Client: My target is YoeB, a bacterial endoribonuclease. Its sequence: MNLAFTPTGWDDLNYWADRDRATYKKVRVLLKEVVRTPFEGTGKPEPLKYQLGNVWSRRITQEHRLVYAVEDEQIVVLAARFHYGE

The starting nanobody: QVQLVESGGGVVQPGRSLRLSCAASGFTVRNYNMGWYRQAPGKQRELVASILAIVGYTNYADSVKGRFTISRDNSKNTMYLQMNSLKPEDTAVYYCAKYALWLGTRIDYWGQGTQVTVSS

Folding the sequences together gives this model.
């Protein structure tokens, strides 16, 4: 399975790489697992209810989630950091 | 004060197109998950399409995939539903909806609805 990033997903990965190496390493481990086993593994993989399609989350920390879509040929990383409206 | 106002409904023949608009005020559309729901007479309200906050990832009910497209225009703070190849089965009141939280699934505001009727 290919791994693709939205601009937000890419920016979130780099946010961790620049600011918190331990969290960055956790995100990389989770991404390796997601590519191999999209629906099982660490971080309590859960589908998003009421979101049509195959969108899942895994815990990075208590506050932050890795959010990804599972498509036929790829995993799309949508976010890797908590976001709220502003 | 949050408001959602749908428009663009009407009566059309099968095979035609309509574009629905959901004008939002009191919040920024890009920052929240948003959806289009519909309710036919005597049936439960069902999700038609959704668009995720920020990233804009879209999802569709199987019955409308390939025919309907959800989108948003952030400069107008408006969400759209382009409905192509309309069928009589698409006849319903269409509602726009705002979700309460980024990763939450609870809807906290609904529009008043706009009627779409597809009849020969």
């Amino acid at each position: 399975m290919n791994l693709a990033f939205t601009p937000t997903g890419w920016d979130d990965l780099n946010y961790w790489a620049d600011r918190d190496r331990a969290t960055y390493k956790k995100v990389r481990v989770l991404l390796k697992e997601v590519v191999r086993t999209p629906f099982e593994g660490t971080g309590k993989p859960e589908p998003l209810k009421y979101q049509l399609g195959n969108v899942w989350s895994r815990r990075i920390t208590q506050e932050h989630r890795l959010v990804y879509a599972v498509e036929d040929e790829q995993i799309v990383v949508l976010a890797a950091r908590f976001h709220y409206g502003e | 004060q949050v408001q959602l106002v749908e428009s663009g409904g009407g009566v059309v023949q099968p095979g035609r197109s309509l574009r629905l608009s959901c004008a939002a005020s009191g919040f920024t559309v890009r920052n929240y998950n948003m959806g289009w729901y519909r309710q036919a007479p005597g049936k439960q309200r069902e999700l038609v399409a959704s668009i995720l906050a920020i990233v804009g990832y879209t999802n569709y009910a199987d019955s409308v995939k390939g025919r309907f497209t959800i989108s948003r225009d952030n400069s107008k703070n408006t969400m759209y539903l382009q409905m192509n190849s309309l069928k009589p089965e698409d006849t319903a009141v269409y509602y726009c909806a705002k979700y309460a939280l980024w990763l939450g699934t609870r809807i906290d505001y609904w529009g008043q609805g706009t009627q779409v009727t597809v009849s020969s």

Where do they meet?

Consultant: On YoeB's strands, the adjoining loops and the edge of a helix. Every structure and outcome here is computed, not measured. Swaps always refer to the nanobody.

Client: Round one: glutamine in place of both Asn31 and Asn59, histidine in place of Trp102?

Consultant: Computed binding drops sharply. Originally, Asn31 touches target Gly85, Asn59 hydrogen-bonds to target Leu52's backbone, and Trp102 lies against target Val67, Ala79 and His83. The variant cannot be placed reliably, so its contacts are unknown.

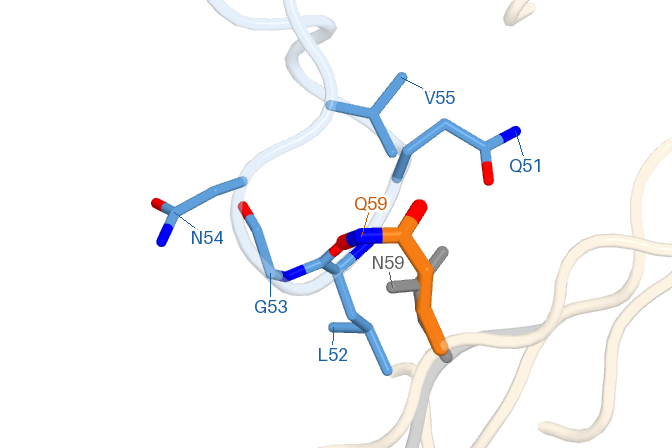
Glutamine in place of Asn59 near target Leu52, with the old side chain gray, the new orange and target residues blue. In every panel, a dashed line is a polar contact in that particular model; the text goes by what most predictions agree on, which may be fewer bonds.

Client: Tyrosine in place of Asn59, glutamine in place of Leu103?

Consultant: The modelled interaction gets much weaker, with no dependable pose. Leu103, in CDR3, meets target Leu48, Arg65 and Val67, a largely greasy patch that may suit polar glutamine poorly.

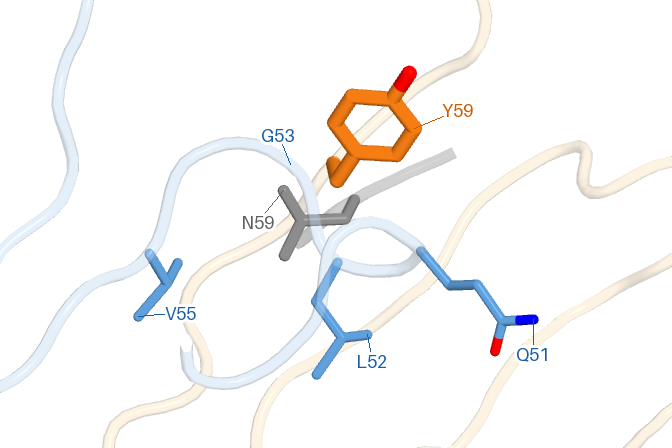
Tyrosine in place of Asn59, near target Gln51 and Leu52.

Client: Leucine in place of Ile54, arginine in place of Tyr57, phenylalanine in place of Leu103?

Consultant: These are predicted to weaken binding greatly, and the placement is uncertain. Tyr57, in CDR2, covers target Val55, Ala69 and Leu78 and hydrogen-bonds to target Glu71. Losing that ring may hurt, though no swap is isolated.

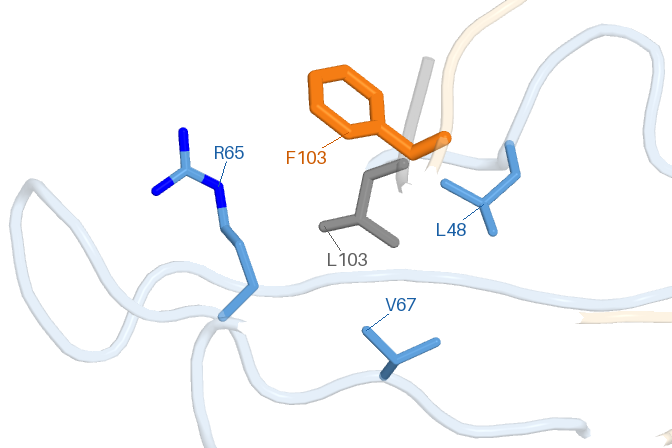
Phenylalanine in place of Leu103, overlaid on the earlier pose beside target Leu48, Arg65 and Val67.

Client: Alanine in place of Val55, methionine in place of Asn59?

Consultant: Computed binding goes up, making this the current lead. Position 55 trades target Thr8 and Leu78 for Thr6, while Met59 rests on target Leu52 and Gly53 without the old hydrogen bond. Binder Ile54 gains target Leu78 and Ala79, perhaps because alanine leaves room.

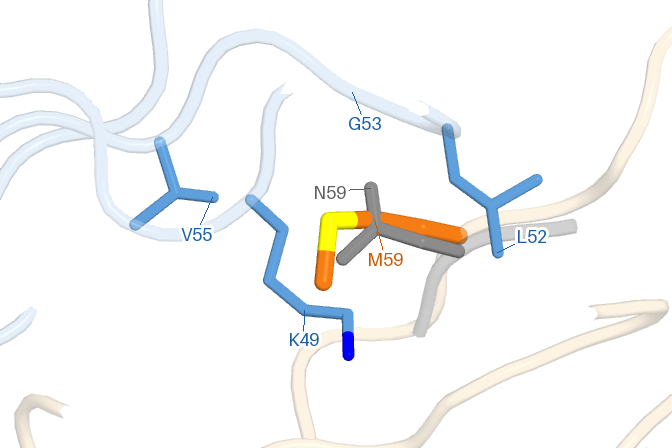
Methionine in place of Asn59, beside target Leu52 and Gly53.

Client: Aspartate in place of Ser50, valine in place of Ile54, proline in place of Gly104?

Consultant: Predicted binding falls steeply, and no trustworthy pose emerges. Valine may shorten Ile54's reach to target Leu78, Ala79 and His83. Aspartate could also bring charge near target Leu52, and proline could distort CDR3.

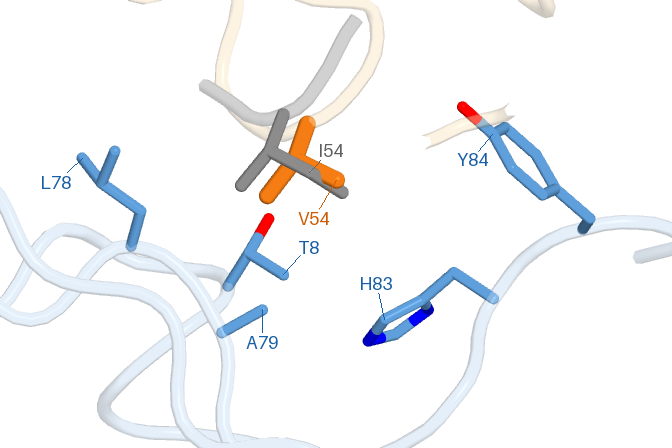
Valine in place of Ile54, near target Leu78, Ala79 and His83.

Client: Leucine in place of Asn31, tryptophan in place of Gly104?

Consultant: The modelled interaction is far weaker, its geometry unresolved. Asn31 only grazes target Tyr84 and Gly104 has no stable partner, so contacts explain little. CDR3 may need glycine's flexibility.

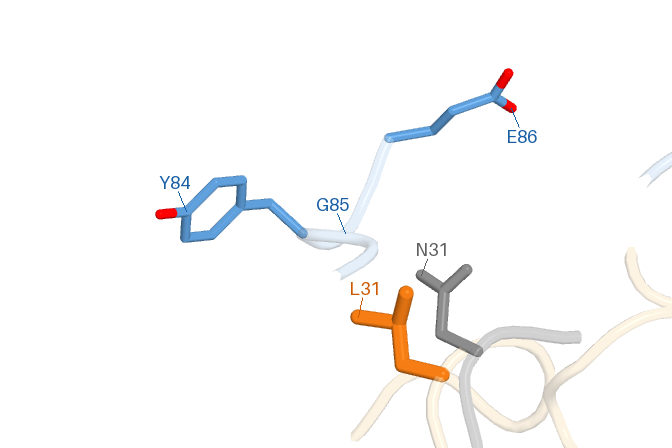
Leucine in place of Asn31, near target Tyr84 and Gly85.

Client: Valine in place of Asn31, glutamine in place of Tyr99?

Consultant: Computed binding goes down. Val31 meets target Gly85, and Gln99 adds a hydrogen bond to target Gln51. However, Trp102 loses target Val67 and Leu103 loses target Leu48, which may outweigh those gains.

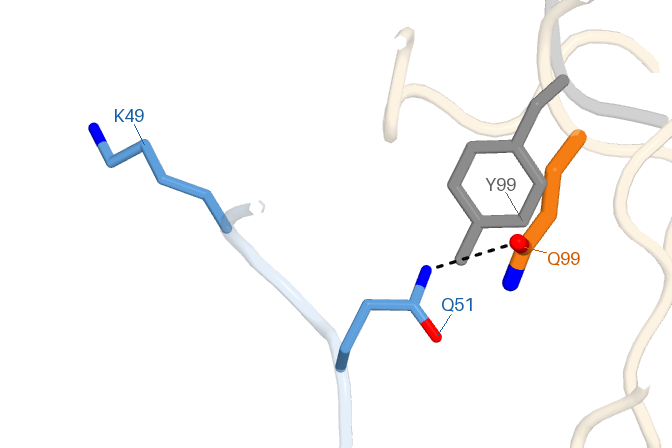
Glutamine in place of Tyr99, near target Lys49 and Gln51.

Client: Asparagine in place of Met59, glycine in place of Leu101, serine in place of Arg106?

Consultant: Together they are predicted to strengthen binding, and this becomes the current lead. Asn59 hydrogen-bonds to target Asn54, while position 101 still lacks a steady partner. Target Tyr50 gains a light touch from Ser106, packing from Ile107 and a hydrogen bond from Tyr99 to its backbone. CDR3 may settle better, although Leu103 loses contacts.

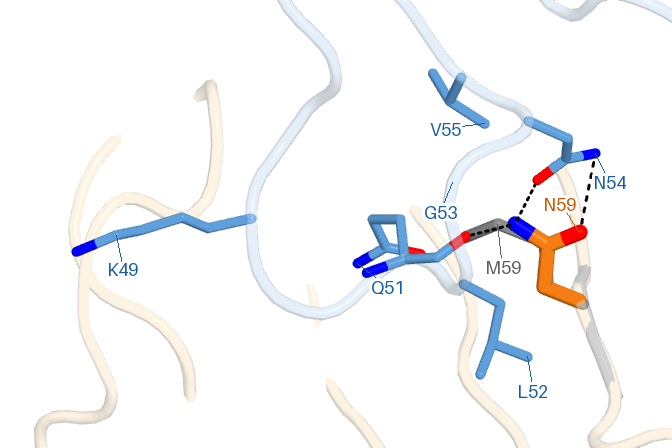
Asparagine in place of Met59, beside target Leu52 and Asn54.

Client: Phenylalanine in place of Tyr99, serine in place of Trp102?

Consultant: The modelled interaction weakens. Phe99 still touches target Tyr50 but lacks the hydrogen-bonding hydroxyl. Where tryptophan spans target Arg65, Val67, Phe82 and His83, little serine merely brushes target Gly85.

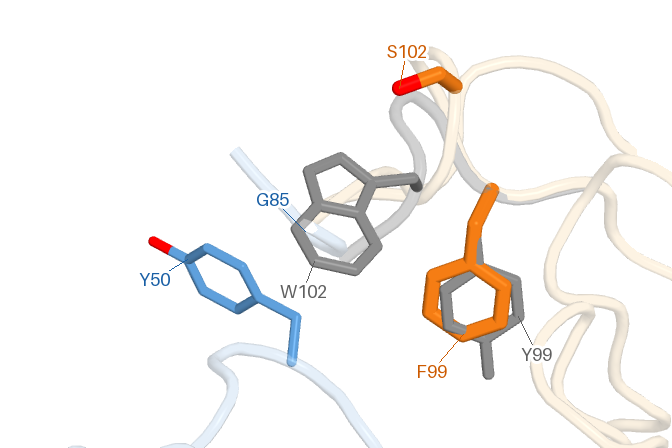
Serine in place of Trp102 and phenylalanine in place of Tyr99 near target Tyr50 and Gly85, with the old binder overlaid on the new pose.

Client: Round ten: aspartate in place of Asn31, proline in place of Trp102?

Consultant: Computed binding plunges. Neither new residue holds on to YoeB, so the tryptophan's packing disappears, along with Asn31's hydrogen bond to target Glu86's backbone.

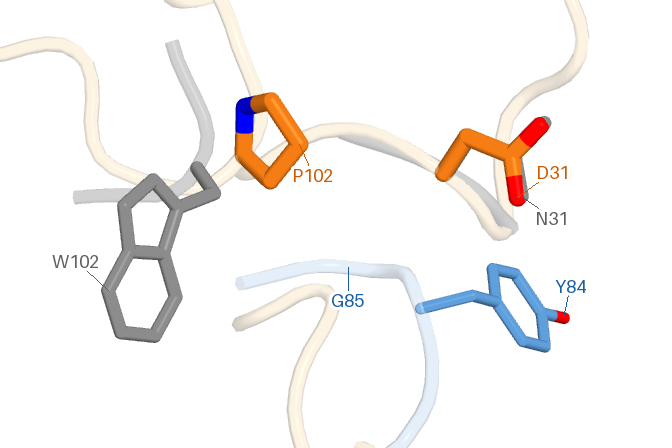
Proline in place of Trp102 and aspartate in place of Asn31 near target Tyr84 and Gly85, with the old binder overlaid on the new pose.

Client: Asparagine in place of Trp102, isoleucine in place of Thr105?

Consultant: This pair is predicted to weaken binding severely. Asn102 finds no lasting contact, and the nanobody shifts. Ile105 leans on target Lys49, apparently a poor exchange for the broad aromatic surface.

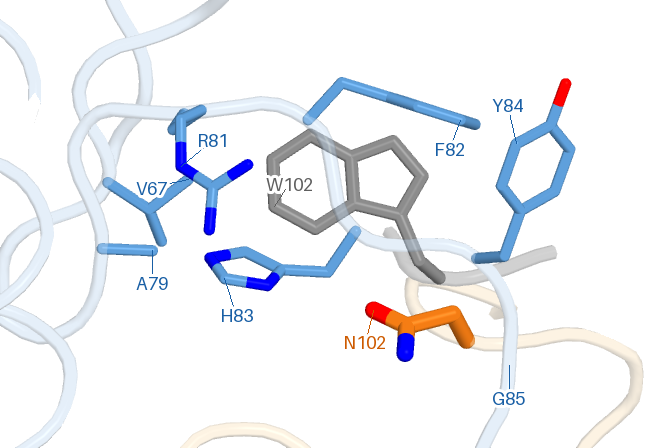
Asparagine in place of Trp102, near target Val67, Phe82 and His83.

Client: Phenylalanine in place of Leu52, glutamate in place of Thr105?

Consultant: The modelled interaction gets stronger, and both swaps join the current lead. The binder's leucine touches target Gln51 and Val55, whereas phenylalanine reaches the hydrophobic target residues Leu48, Val67 and Leu78. Ile54 gains a backbone hydrogen bond to target Thr8, though Asn31 and Tyr99 lose their hydrogen bonds. Glu105 only skims target Tyr50, so the ring seems the likelier cause.

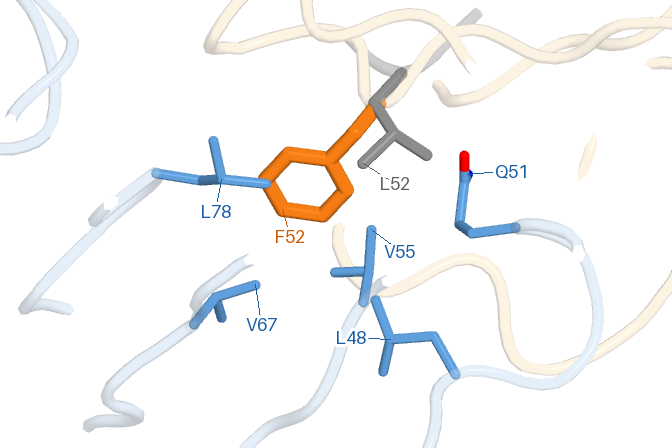
Phenylalanine in place of binder Leu52, beside target Leu48, Val67 and Leu78.

Client: Lysine in place of Ile54, valine in place of Ser106?

Consultant: Computed binding declines. Lys54 loses the backbone bond to target Thr8 and close packing with target His83, suggesting that a long, charged chain fits badly. Position 106 grazes target Tyr50 either way.

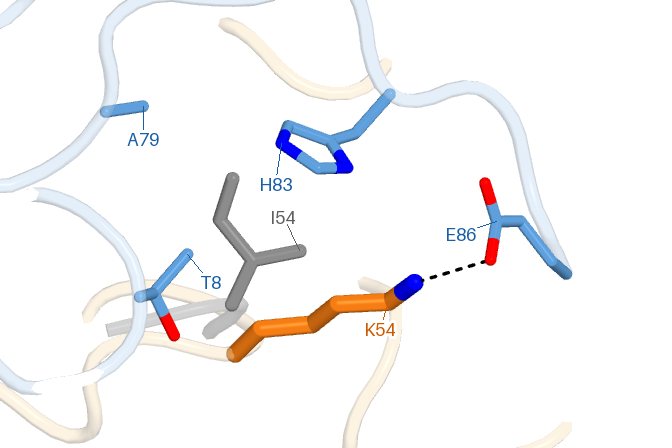
Lysine in place of Ile54, near target Thr8, His83 and Glu86.

Client: Glutamine in place of both Asn33 and Asn59, serine in place of Trp102?

Consultant: Predicted binding goes down a long way. Gln33 gains a hydrogen bond to target Gln51, but Gln59 lacks asparagine's bonds to target Gln51 and Asn54. Ser102 hardly reaches target His83, and Phe52 loses target Leu48 and Val67.

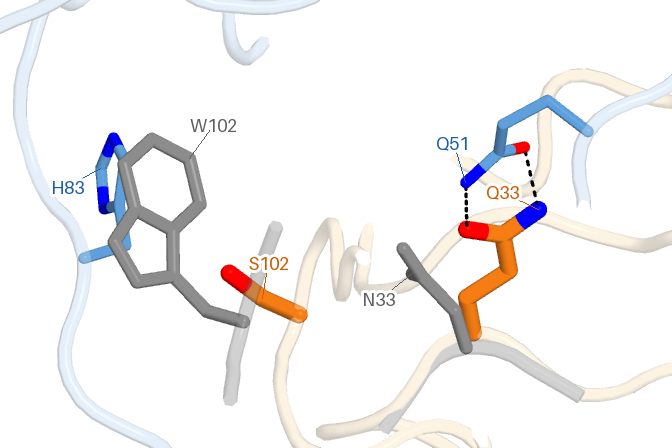
Serine in place of Trp102 and glutamine in place of Asn33 near target Gln51 and His83, with the old binder overlaid on the new pose.

Client: Threonine in place of both Ile54 and Ser106?

Consultant: The modelled interaction gets weaker. Thr54 keeps target Thr8 and His83, and Thr106 still skims target Tyr50, so the contacts offer no clear explanation.

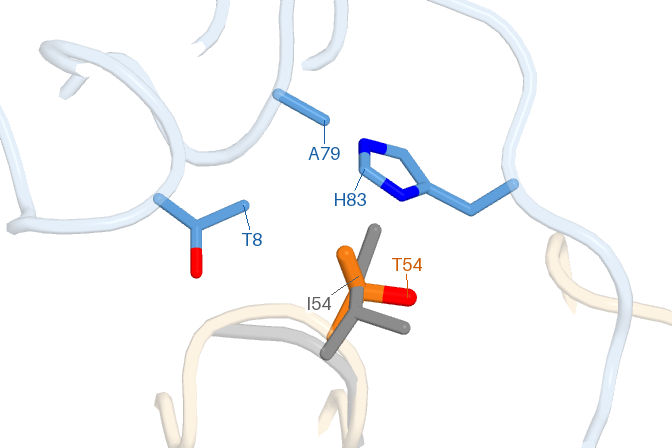
Threonine in place of Ile54, beside target Thr8 and His83.

Client: Leucine in place of Phe52, valine in place of Ile107?

Consultant: Computed binding falls heavily. Binder Leu52 touches target Gln51 instead of the hydrophobic patch, and Ile54 loses its bond to target Thr8. Val107 keeps target Tyr50, which points to the missing ring as the probable cost.

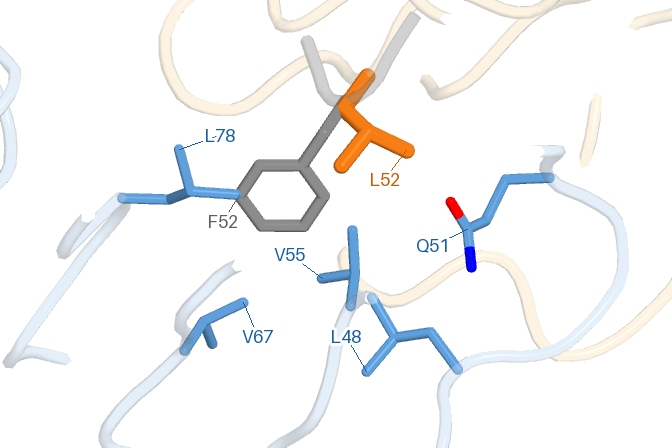
Leucine in place of Phe52, near target Leu48, Gln51 and Val67.

Client: Methionine in place of Tyr99, isoleucine in place of Trp102?

Consultant: They are predicted to weaken binding greatly. Met99 retains target Tyr50. Ile102 keeps target Phe82 and His83 but misses target Arg65, Val67, Ala79 and Arg81, so being hydrophobic seems insufficient without tryptophan's breadth.

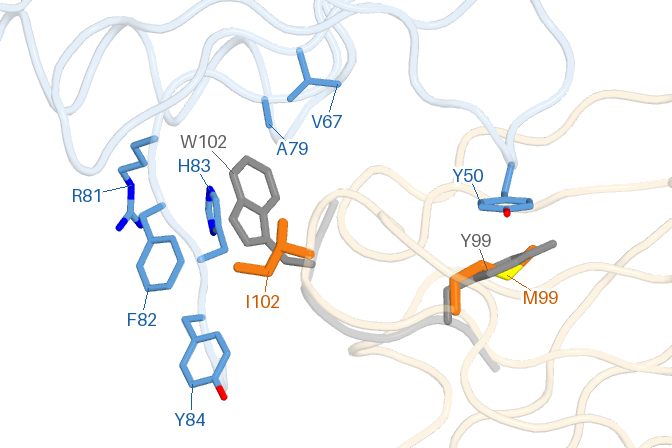
Isoleucine in place of Trp102 and methionine in place of Tyr99, near target Tyr50, Phe82 and His83.

Client: Which design comes out best?

Consultant: Round twelve's, with far stronger predicted binding than the start. It carries Phe52, Ala55, Gly101, Glu105 and Ser106: QVQLVESGGGVVQPGRSLRLSCAASGFTVRNYNMGWYRQAPGKQRELVASIFAIAGYTNYADSVKGRFTISRDNSKNTMYLQMNSLKPEDTAVYYCAKYAGWLGESIDYWGQGTQVTVSS

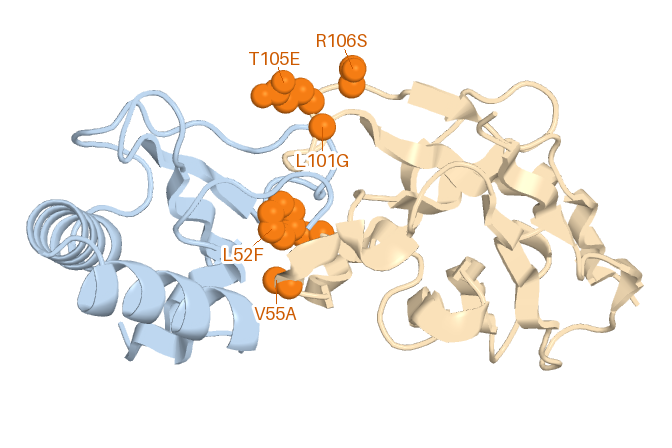
The final complex, with YoeB pale blue, the nanobody pale orange and side chains differing from the start as orange spheres.

Client: So what does YoeB want from a binder?

Consultant: The predictions favor large aromatic side chains around target Val67: Trp102, extending to target Phe82 and His83, and Phe52, reaching target Leu48 and Leu78. In CDR2 they also favor hydrophobic Ile54, small Ala55, Tyr57 with its bond to target Glu71, and short, polar Asn59 beside target Gln51 and Asn54. Binder Tyr99 and Ile107 cover target Tyr50.

They argue against shrinking the binder's rings at 52 and 102, making 54 polar or charged, and putting bulk or rigidity at Gly104. Since the swaps come in groups, each single-position preference remains an inference.